Side-chain swaps in an antibody Fv against a bacterial exonuclease

The target is the single-stranded DNA-specific 5'-3' exonuclease from Comamonadaceae.

Target sequence, possibly one domain of the protein: MESAGLDELAGRIDGVAQAVLRLTAQLEMDGFMLGPRLTQAWREARPEHLALGVQLQASRKVLLQMAEQLDAARENRLVCQ

Starting Fv, with heavy chain (HC) and light chain (LC) each numbered sequentially: VH: QVQLQESGPGLVKPSETLSLTCTVSGFSMKNNLWHWVRQAPGKGLEWLGVITDKGNTNYNTPFTSRLTISVDTSKNQFSLKLSSVTAADTAVYYCARLQSSVLQHWGQGTLVTVSS VL: EIVLTQSPDFQSVTPKEKVTITCRASQSVVNMLHWYQQKPDQSPKLLIKHANRLESGIPSRFSGSGSGTDFTLTINSLEAEDAATYYCQQSLTFPRTFGQGTKLEIK

Co-folded model of the target and the binder:
């Protein structure tokens, strides 16, 4: 039962992250911002030496994963151009 | 335990077609970008092109008329054909896998010499 | 096409010294700049990704810095096995481009 609750929370967090990724990808595709500058900011938002404890380390990991996913989506689009 | 291995003839005559294959093991080809890079003797690295697992390609500008990159996911292979070669095409040819925006895994390279 | 210019082309260095290699891009690549090491008769090996992120398994004596057009690779205390050619490479756009390389030799 506790494991099922954690699985649901993880799913909700993933849903929010995916919504943000799709929003930012759309803004980048429409020319409203420079995607690499955004993913640089995400990579730098939680520096390793300041990400003390479980909460900030988890926050850092999500930001790094989102940066990689947005960059990967851009690279796939660029190949097709 | 990731391996990319280039294979093909080491000697090609001028005006003919250079043909190489990269065999991939330890990775799925799906959702990956597959690159060719070359290096003339004593010179730097030159990016040639990329192919997706779905067959979409992007070629470096000087090569757009001579270069064809193809993929066969059932064989875990992708290939390069460079037509109308000259001595300037003599180089070590590398295949590479892109991950996280970088060429993280490289083959060992194969020397192709263009000579009469 | 984004041109990457490295400096110096060649450097002869003493073990334990600090070595700095620069890479200048003809236009901004943000942080989409990566560093590779290539030893004689070997394939290139990734050292640094996204300007300053050390690849897993690479010694901590290697570090990278910079953003935009000016980037630096630093080897803080040179080891003999660091004798190699170093390349920067940008991944902002196609075509992918490499710097011309910097060869380090041990005195």
């Amino acid at each position: 039962m506790e494991s099922a609750g954690l699985d649901e929370l993880a799913g909700r967090i993933d849903g929010v992250a995916q919504a943000v990724l799709r929003l930012t990808a759309q803004l980048e595709m429409d020319g409203f911002m420079l995607g690499p500058r955004l993913t640089q900011a995400w990579r730098e938002a939680r520096p390793e030496h300041l990400a003390l404890g479980v909460q900030l380390q988890a926050s850092r990991k999500v930001l790094l994963q989102m940066a990689e996913q947005l960059d990967a989506a851009r690279e796939n689009r660029l190949v097709c151009q | 335990q990731v391996q990319l291995q280039e294979s093909g003839p080491g000697l090609v005559k001028p005006s003919e077609t250079l043909s190489l294959t990269c065999t991939v093991s330890g990775f799925s080809m799906k959702n990956n970008l597959w690159h060719w890079v070359r290096q003339a003797p004593g010179k730097g690295l030159e990016w040639l092109g990329v192919i997706t697992d779905k067959g979409n390609t992007n070629y470096n500008t000087p090569f757009t008329s001579r270069l064809t990159i193809s993929v066969d996911t059932s064989k875990n292979q992708f290939s390069l054909k460079l037509s109308s070669v000259t001595a300037a095409d003599t180089a070590v040819y590398y295949c590479a896998r892109l991950q996280s925006s970088v060429l993280q895994h490289w083959g060992q390279g194969t020397l192709v010499t263009v000579s009469s | 096409e984004i041109v990457l210019t490295q400096s110096p082309d060649f450097q002869s260095v003493t073990p334990k010294e600090k070595v700095t290699i620069t890479c200048r891009a003809s236009q901004s690549v943000v942080n989409m700049l990566h560093w590779y090491q290539q030893k004689p008769d070997q394939s290139p090996k990734l050292l640094i990704k996204h300007a300053n992120r050390l690849e897993s398994g690479i010694p901590s004596r290697f570090s990278g810095s910079g953003s935009g057009t000016d980037f630096t690779l630093t080897i803080n205390s040179l080891e003999a096995e660091d004798a190699a050619t170093y390349y920067c490479q940008q991944s902002l756009t196609f075509p992918r481009t490499f710097g011309q390389g910097t060869k380090l030799e041990i005195k």

All structures and binding outcomes here are computed predictions, with no experiment behind them.

1. Does HC T57L turn this Fv into a better or a worse binder? A worse one, by prediction. The CDR-H2 threonine only grazes target V79, and the leucine variant cannot be placed reliably on the target. So slight a contact does not explain the loss. The starting design remains the current lead.

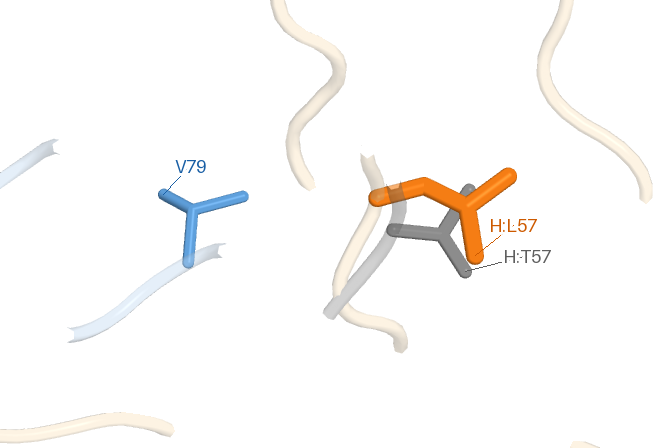
HC T57L beside target V79, with the old side chain in gray, the new one in orange and the target in blue. Each close-up shows one of several predicted models, with close polar atoms joined by dashes; a bond that most other predictions lack is treated as absent in the text.

2. If we swap in LC H50Q, does the binder hold onto the target any differently? Yes, it is predicted to lose some hold. The CDR-L2 histidine lies against target R43, whereas glutamine yields no dependable model of the complex. A flat ring may support the arginine better than a flexible amide can. Histidine stays.

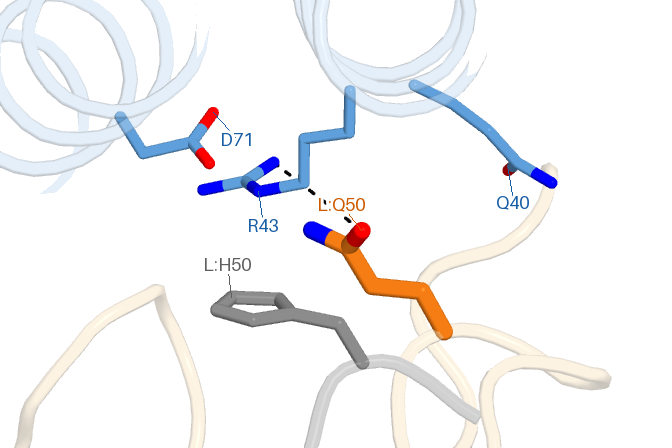
LC H50Q with target Q40, R43 and D71.

3. Is LC N31S something I'd regret ordering, binding-wise? No, it improves predicted binding. Both asparagine and serine rest against target Q40 from CDR-L1, so the partner is unchanged. The shorter serine plausibly fits more easily beside the glutamine while still offering a polar group. This variant becomes the current lead.

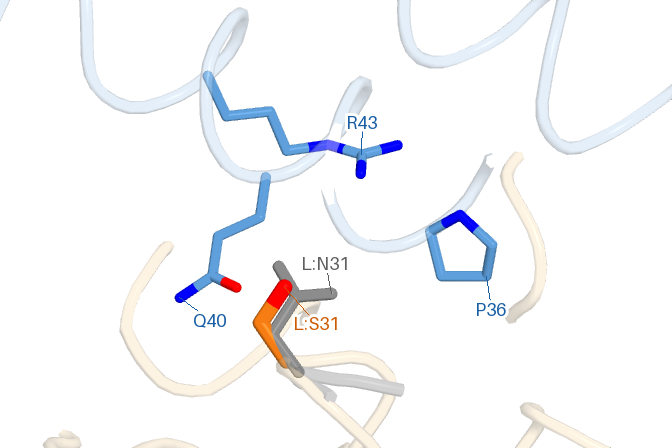
LC N31S with target P36, Q40 and R43.

4. How does LC F94L alter the way the binder recognises the target? Predicted recognition worsens sharply. The CDR-L3 phenylalanine covers target L78 and V79, a hydrophobic patch near the end of a helix. With leucine, no convincing bound arrangement emerges, which suggests that the patch needs the breadth of the ring as well as a nonpolar partner. The swap is dropped.

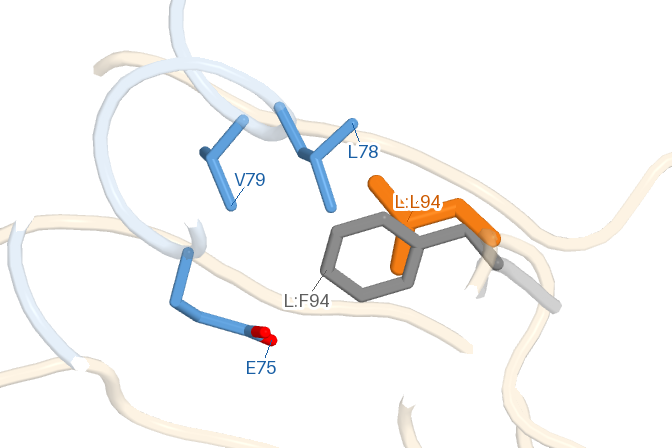
LC F94L with target E75, L78 and V79.

5. Suppose someone swapped in HC N31G. Would that be an upgrade for binding? No, the prediction is more of a wash. Neither asparagine nor glycine makes a lasting contact with the target from this CDR-H1 position, so removing the side chain probably costs the interface little. The current lead is unchanged.

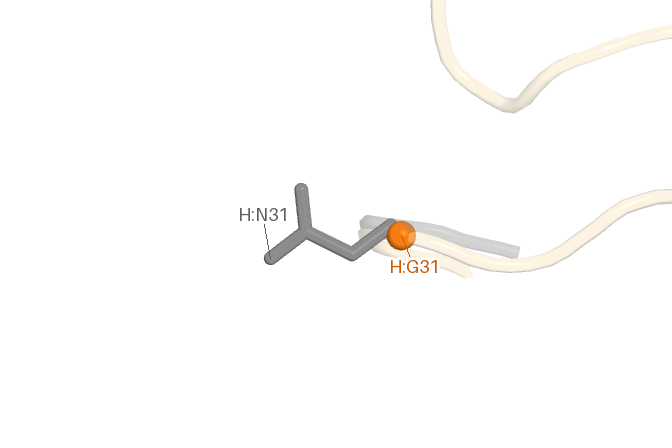
HC N31G, with no target residue near enough to be drawn.

6. Does LC L92E make for a better or a worse binder? A far worse one, as computed. The CDR-L3 leucine sits against the nonpolar ring of target P36, and the glutamate variant has no trustworthy placement. A carboxylate here would likely have to shed water with no compensating charge from the proline. Leucine stays.

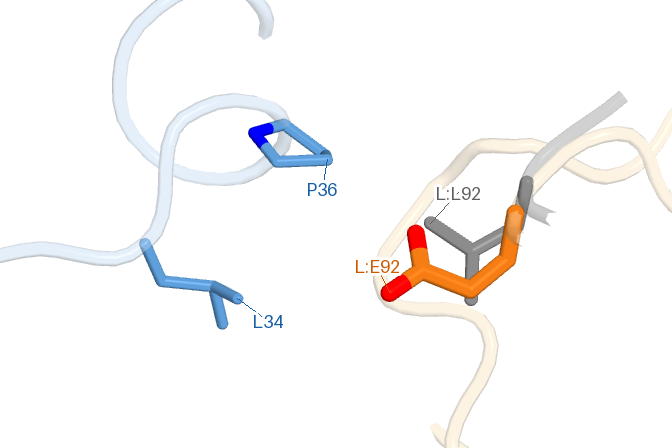
LC L92E with target L34 and P36.

7. With HC S101T, does the binder hold on any differently? Not really; its modelled hold is much as before. At this stage the CDR-H3 serine only brushes target D71, while threonine, with its extra methyl group, rests against both D71 and E75. The added contact brings no evident gain, and the current lead keeps serine.

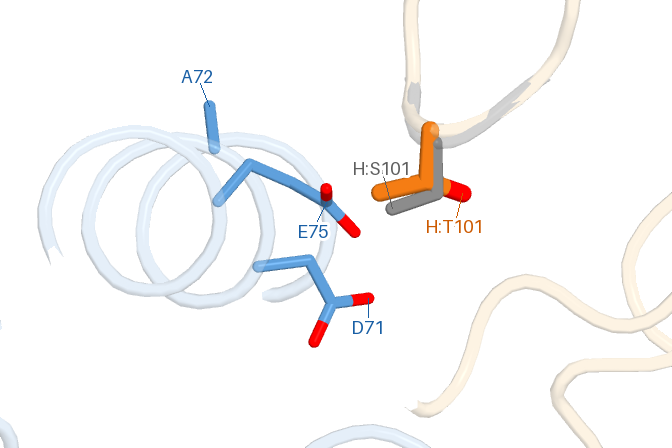
HC S101T with target D71, A72 and E75.

8. Would I regret ordering HC T52Y? Probably; predicted binding gets much worse. The compact CDR-H2 threonine nestles against target V79, but tyrosine meets target C80 instead. The large ring seems unable to fit the space beside the valine, and its new contact appears a poor substitute. Threonine is retained.

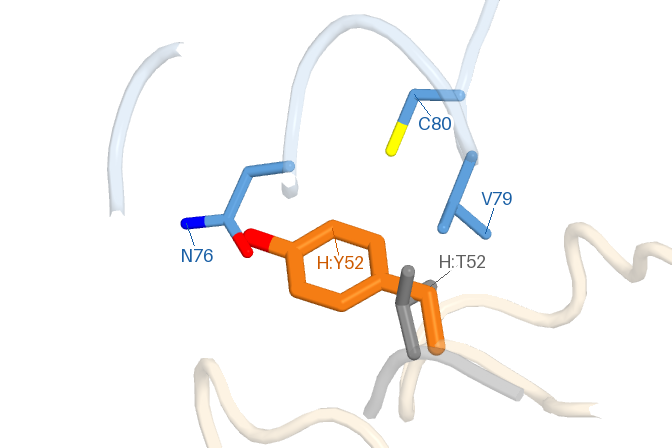
HC T52Y with target N76, V79 and C80.

9. How does HC T57K alter recognition of the target? Modelled recognition is essentially unchanged. Lysine, like threonine, only skims target V79. Taken with the leucine in step 1, this could mean that the position prefers polar side chains, although the contacts cannot establish that. The swap is not carried forward.

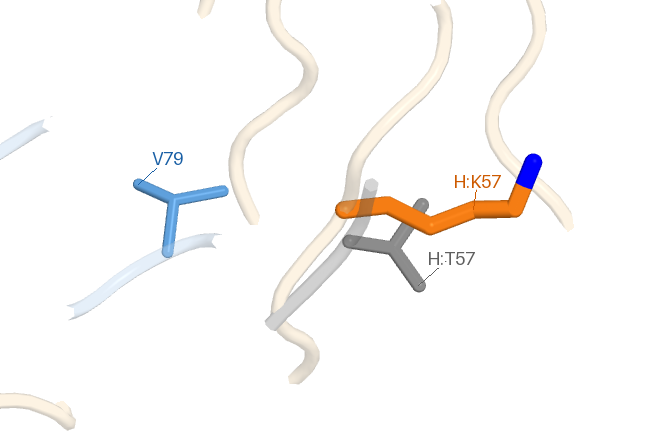
HC T57K beside target V79.

10. Suppose someone swapped in HC L98T. Would that be an upgrade? Yes, a predicted upgrade for binding. Leucine and threonine both make only marginal contact with target E75 from CDR-H3, so the contacts leave the gain unexplained. A smaller, more polar residue might suit the nearby glutamate or help the loop settle. The swap joins LC N31S in the current lead.

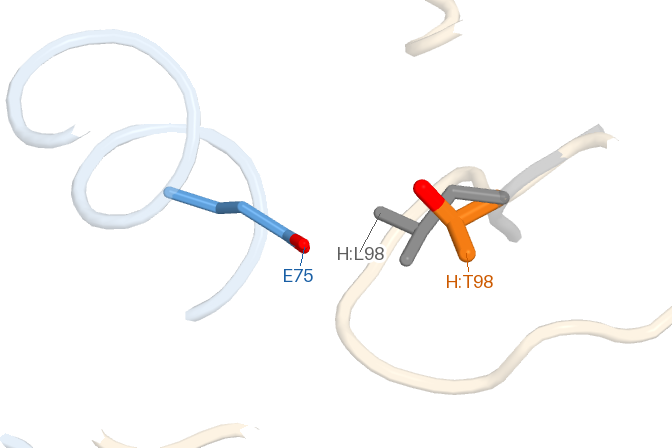
HC L98T beside target E75.

11. Is the binder better or worse with HC L33V? Much worse, according to the prediction. The CDR-H1 leucine spans target E75 and V79, while valine keeps only the E75 contact. Being one carbon shorter, it probably cannot reach target V79, so even a conservative hydrophobic swap can be costly. Leucine stays.

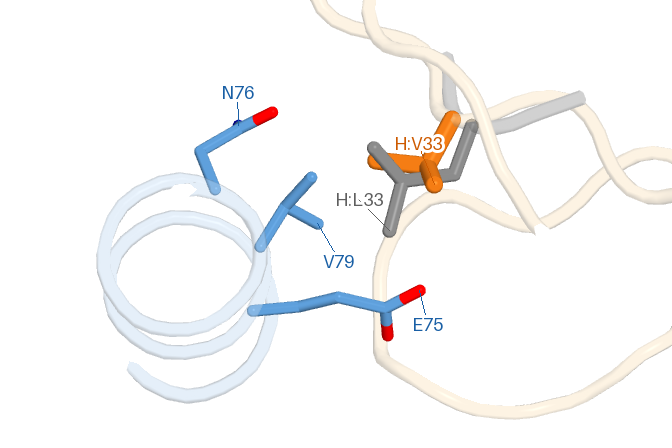
HC L33V with target E75, N76 and V79.

12. If we swap in LC M32F, does the hold on the target change? Yes, the binder is expected to hold on better. Phenylalanine in CDR-L1 meets the same target residues as methionine, P36 and D71. Elsewhere, HC S100 gains a hydrogen bond to the backbone of target E68 and LC V30 gains contact with target Q40, while HC L33 loses contact with target E75. The rigid ring may fill the space more fully and help seat both chains. The current lead takes on this swap.

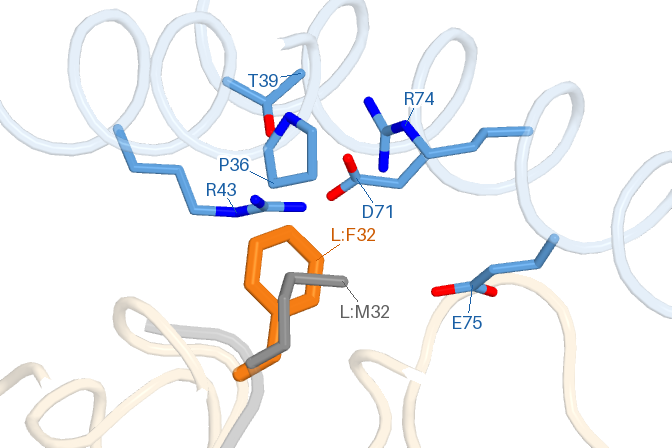
LC M32F with target P36, T39, R43, D71, R74 and E75.

13. Is HC S100Y an order I'd regret? Not really; predicted binding is about the same. The CDR-H3 serine touches target E68 and hydrogen bonds to its backbone. Tyrosine gives up that bond but lies across target E68 and A72, so broader packing may offset the loss. The current lead keeps serine.

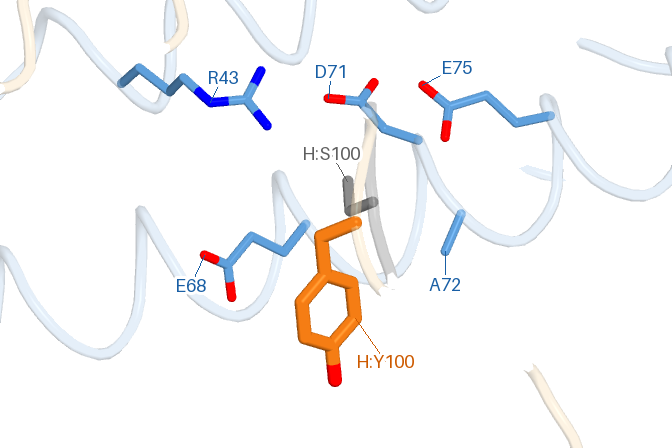
HC S100Y with target R43, E68, D71, A72 and E75.

14. What does LC F94R do to recognition of the target? Computed recognition becomes far worse. Arginine retains the phenylalanine's contact with target L78 but loses V79, and HC N58 loses both its packing against that valine and its hydrogen bond to the valine's backbone. HC S100 also loses its bond to target E68. New contacts, from HC L33 to target E75 and from HC S100 to target D71 and A72, do not compensate. As in step 4, the hydrophobic patch seems to need the ring, which is kept.

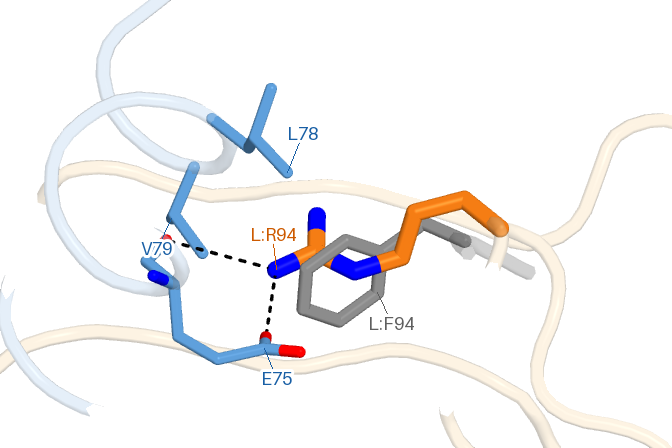
LC F94R with target E75, L78 and V79.

15. Would swapping in LC R53N be an upgrade for binding? No, it is predicted to be a wash. The CDR-L2 arginine leans on target L64 but puts a positive charge near target R43 and R60. Asparagine removes that charge and scarcely reaches R60 or L64. Relief from repulsion may be cancelled by lost packing, and arginine remains in the current lead.

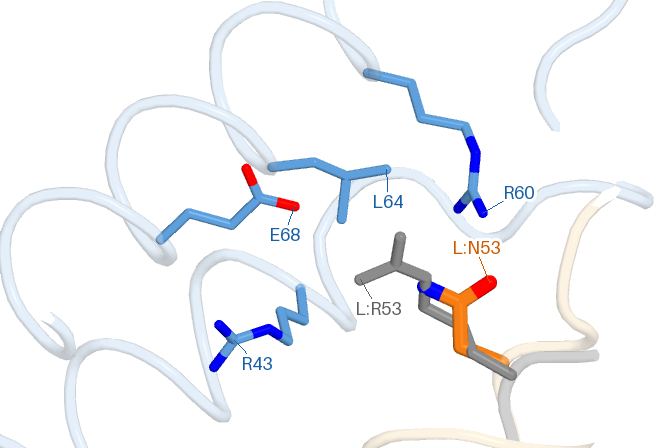
LC R53N with target R43, R60, L64 and E68.

16. Does LC F32V give a better or a worse binder? A far worse one in the model. Valine loses the ring's contact with target D71 and hardly reaches P36. Hydrogen bonds from HC S100 to target E68 and from HC S101 to target E75 also disappear, although HC L33 picks up target E75 and HC S100 picks up target A72. With step 12, this suggests that bulk here helps position CDR-H3 against the target. Phenylalanine stays.

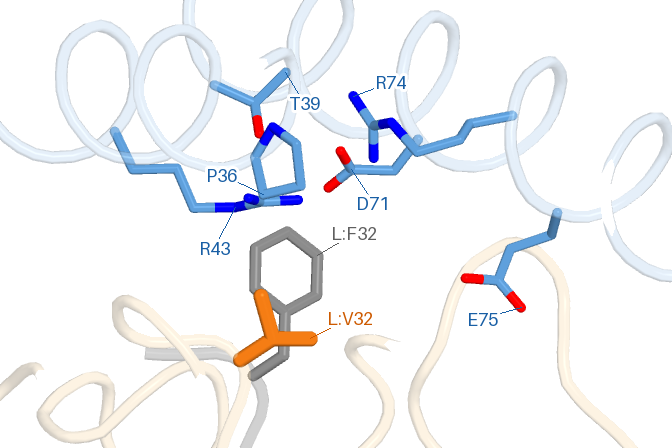
LC F32V with target P36, T39, R43, D71, R74 and E75.

17. If we swap in HC S101N, does the binder hold on any differently? Not really; the predicted hold is comparable. Serine now makes both a side-chain and a backbone hydrogen bond to target E75. Asparagine keeps the backbone bond and turns its side chain to target D71. Meanwhile HC L33 regains target E75, and HC N58 loses its bond to the backbone of target V79. The exchanges appear to balance, and serine is kept.

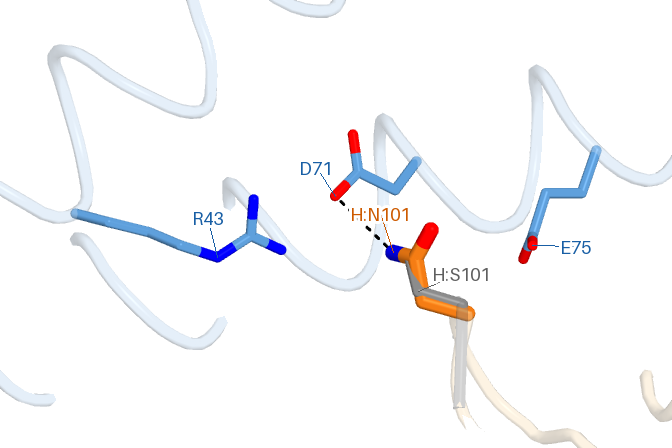
HC S101N with target R43, D71 and E75.

18. Is HC S100G something I'd regret ordering? Probably; binding is predicted to get worse. Glycine loses the serine's hydrogen bond to target E68 and makes only glancing contact with E68, A72 and E75. Next door, HC S101 loses its backbone bond to target E75. Unlike tyrosine, glycine offers no packing in return, and it may also loosen the loop. The current lead stands.

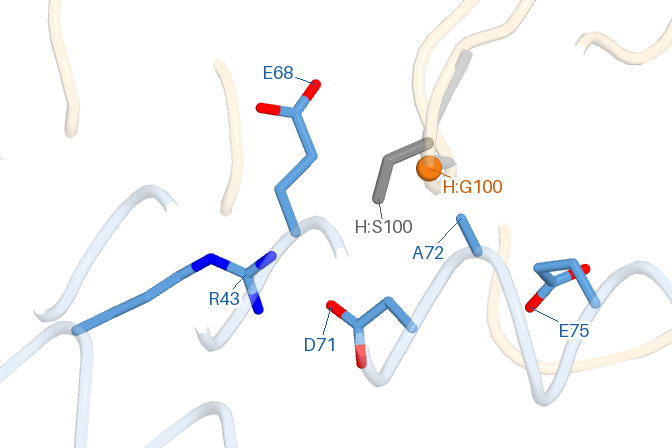
HC S100G with target R43, E68, D71, A72 and E75.

The best design overall combines HC L98T with LC N31S/M32F. Its predicted binding is far better than that of the starting design, and its interface is modelled with moderate confidence.

Its sequence is: VH: QVQLQESGPGLVKPSETLSLTCTVSGFSMKNNLWHWVRQAPGKGLEWLGVITDKGNTNYNTPFTSRLTISVDTSKNQFSLKLSSVTAADTAVYYCARTQSSVLQHWGQGTLVTVSS VL: EIVLTQSPDFQSVTPKEKVTITCRASQSVVSFLHWYQQKPDQSPKLLIKHANRLESGIPSRFSGSGSGTDFTLTINSLEAEDAATYYCQQSLTFPRTFGQGTKLEIK

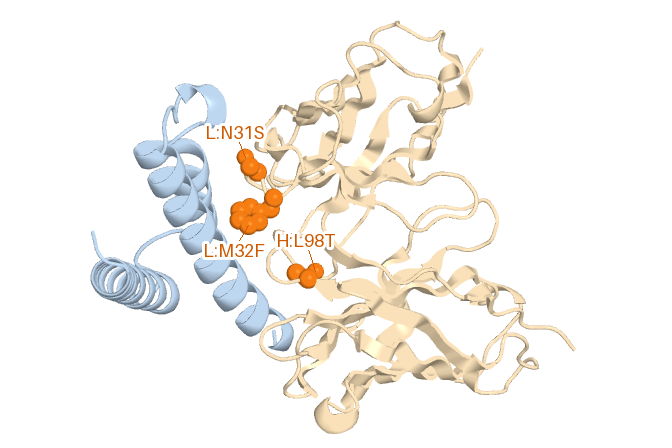
The whole final complex, with the target in pale blue, the binder in pale orange and the side chains of HC L98T and LC N31S/M32F as orange spheres.

What does this target want from a binder? The predictions favor a close, largely nonpolar fit around target L78 and V79. The ring of LC F94 covers both, while HC L33, V50, T52 and N58 surround the valine. HC 33 does better with the reach of leucine, and HC 52 with a compact side chain. At target P36, they favor hydrophobic LC L92 and a large aromatic residue at LC 32, which also reaches target D71.

Among the polar contacts, the predictions favor a small serine at LC 31 and histidine at LC 50, which in the final model hydrogen bond to target Q40 and R43 respectively. Target E75 forms hydrogen bonds with HC S101 and a salt bridge with LC R96, a position no step tests. Threonine is preferred to leucine at HC 98, HC 100 accepts serine or tyrosine, and HC 101 tolerates several small polar residues.

The predictions argue against pulling contacts away from target V79, placing charge against its hydrophobic patch or against target P36, shrinking LC 32, or using glycine at HC 100 or leucine at HC 57.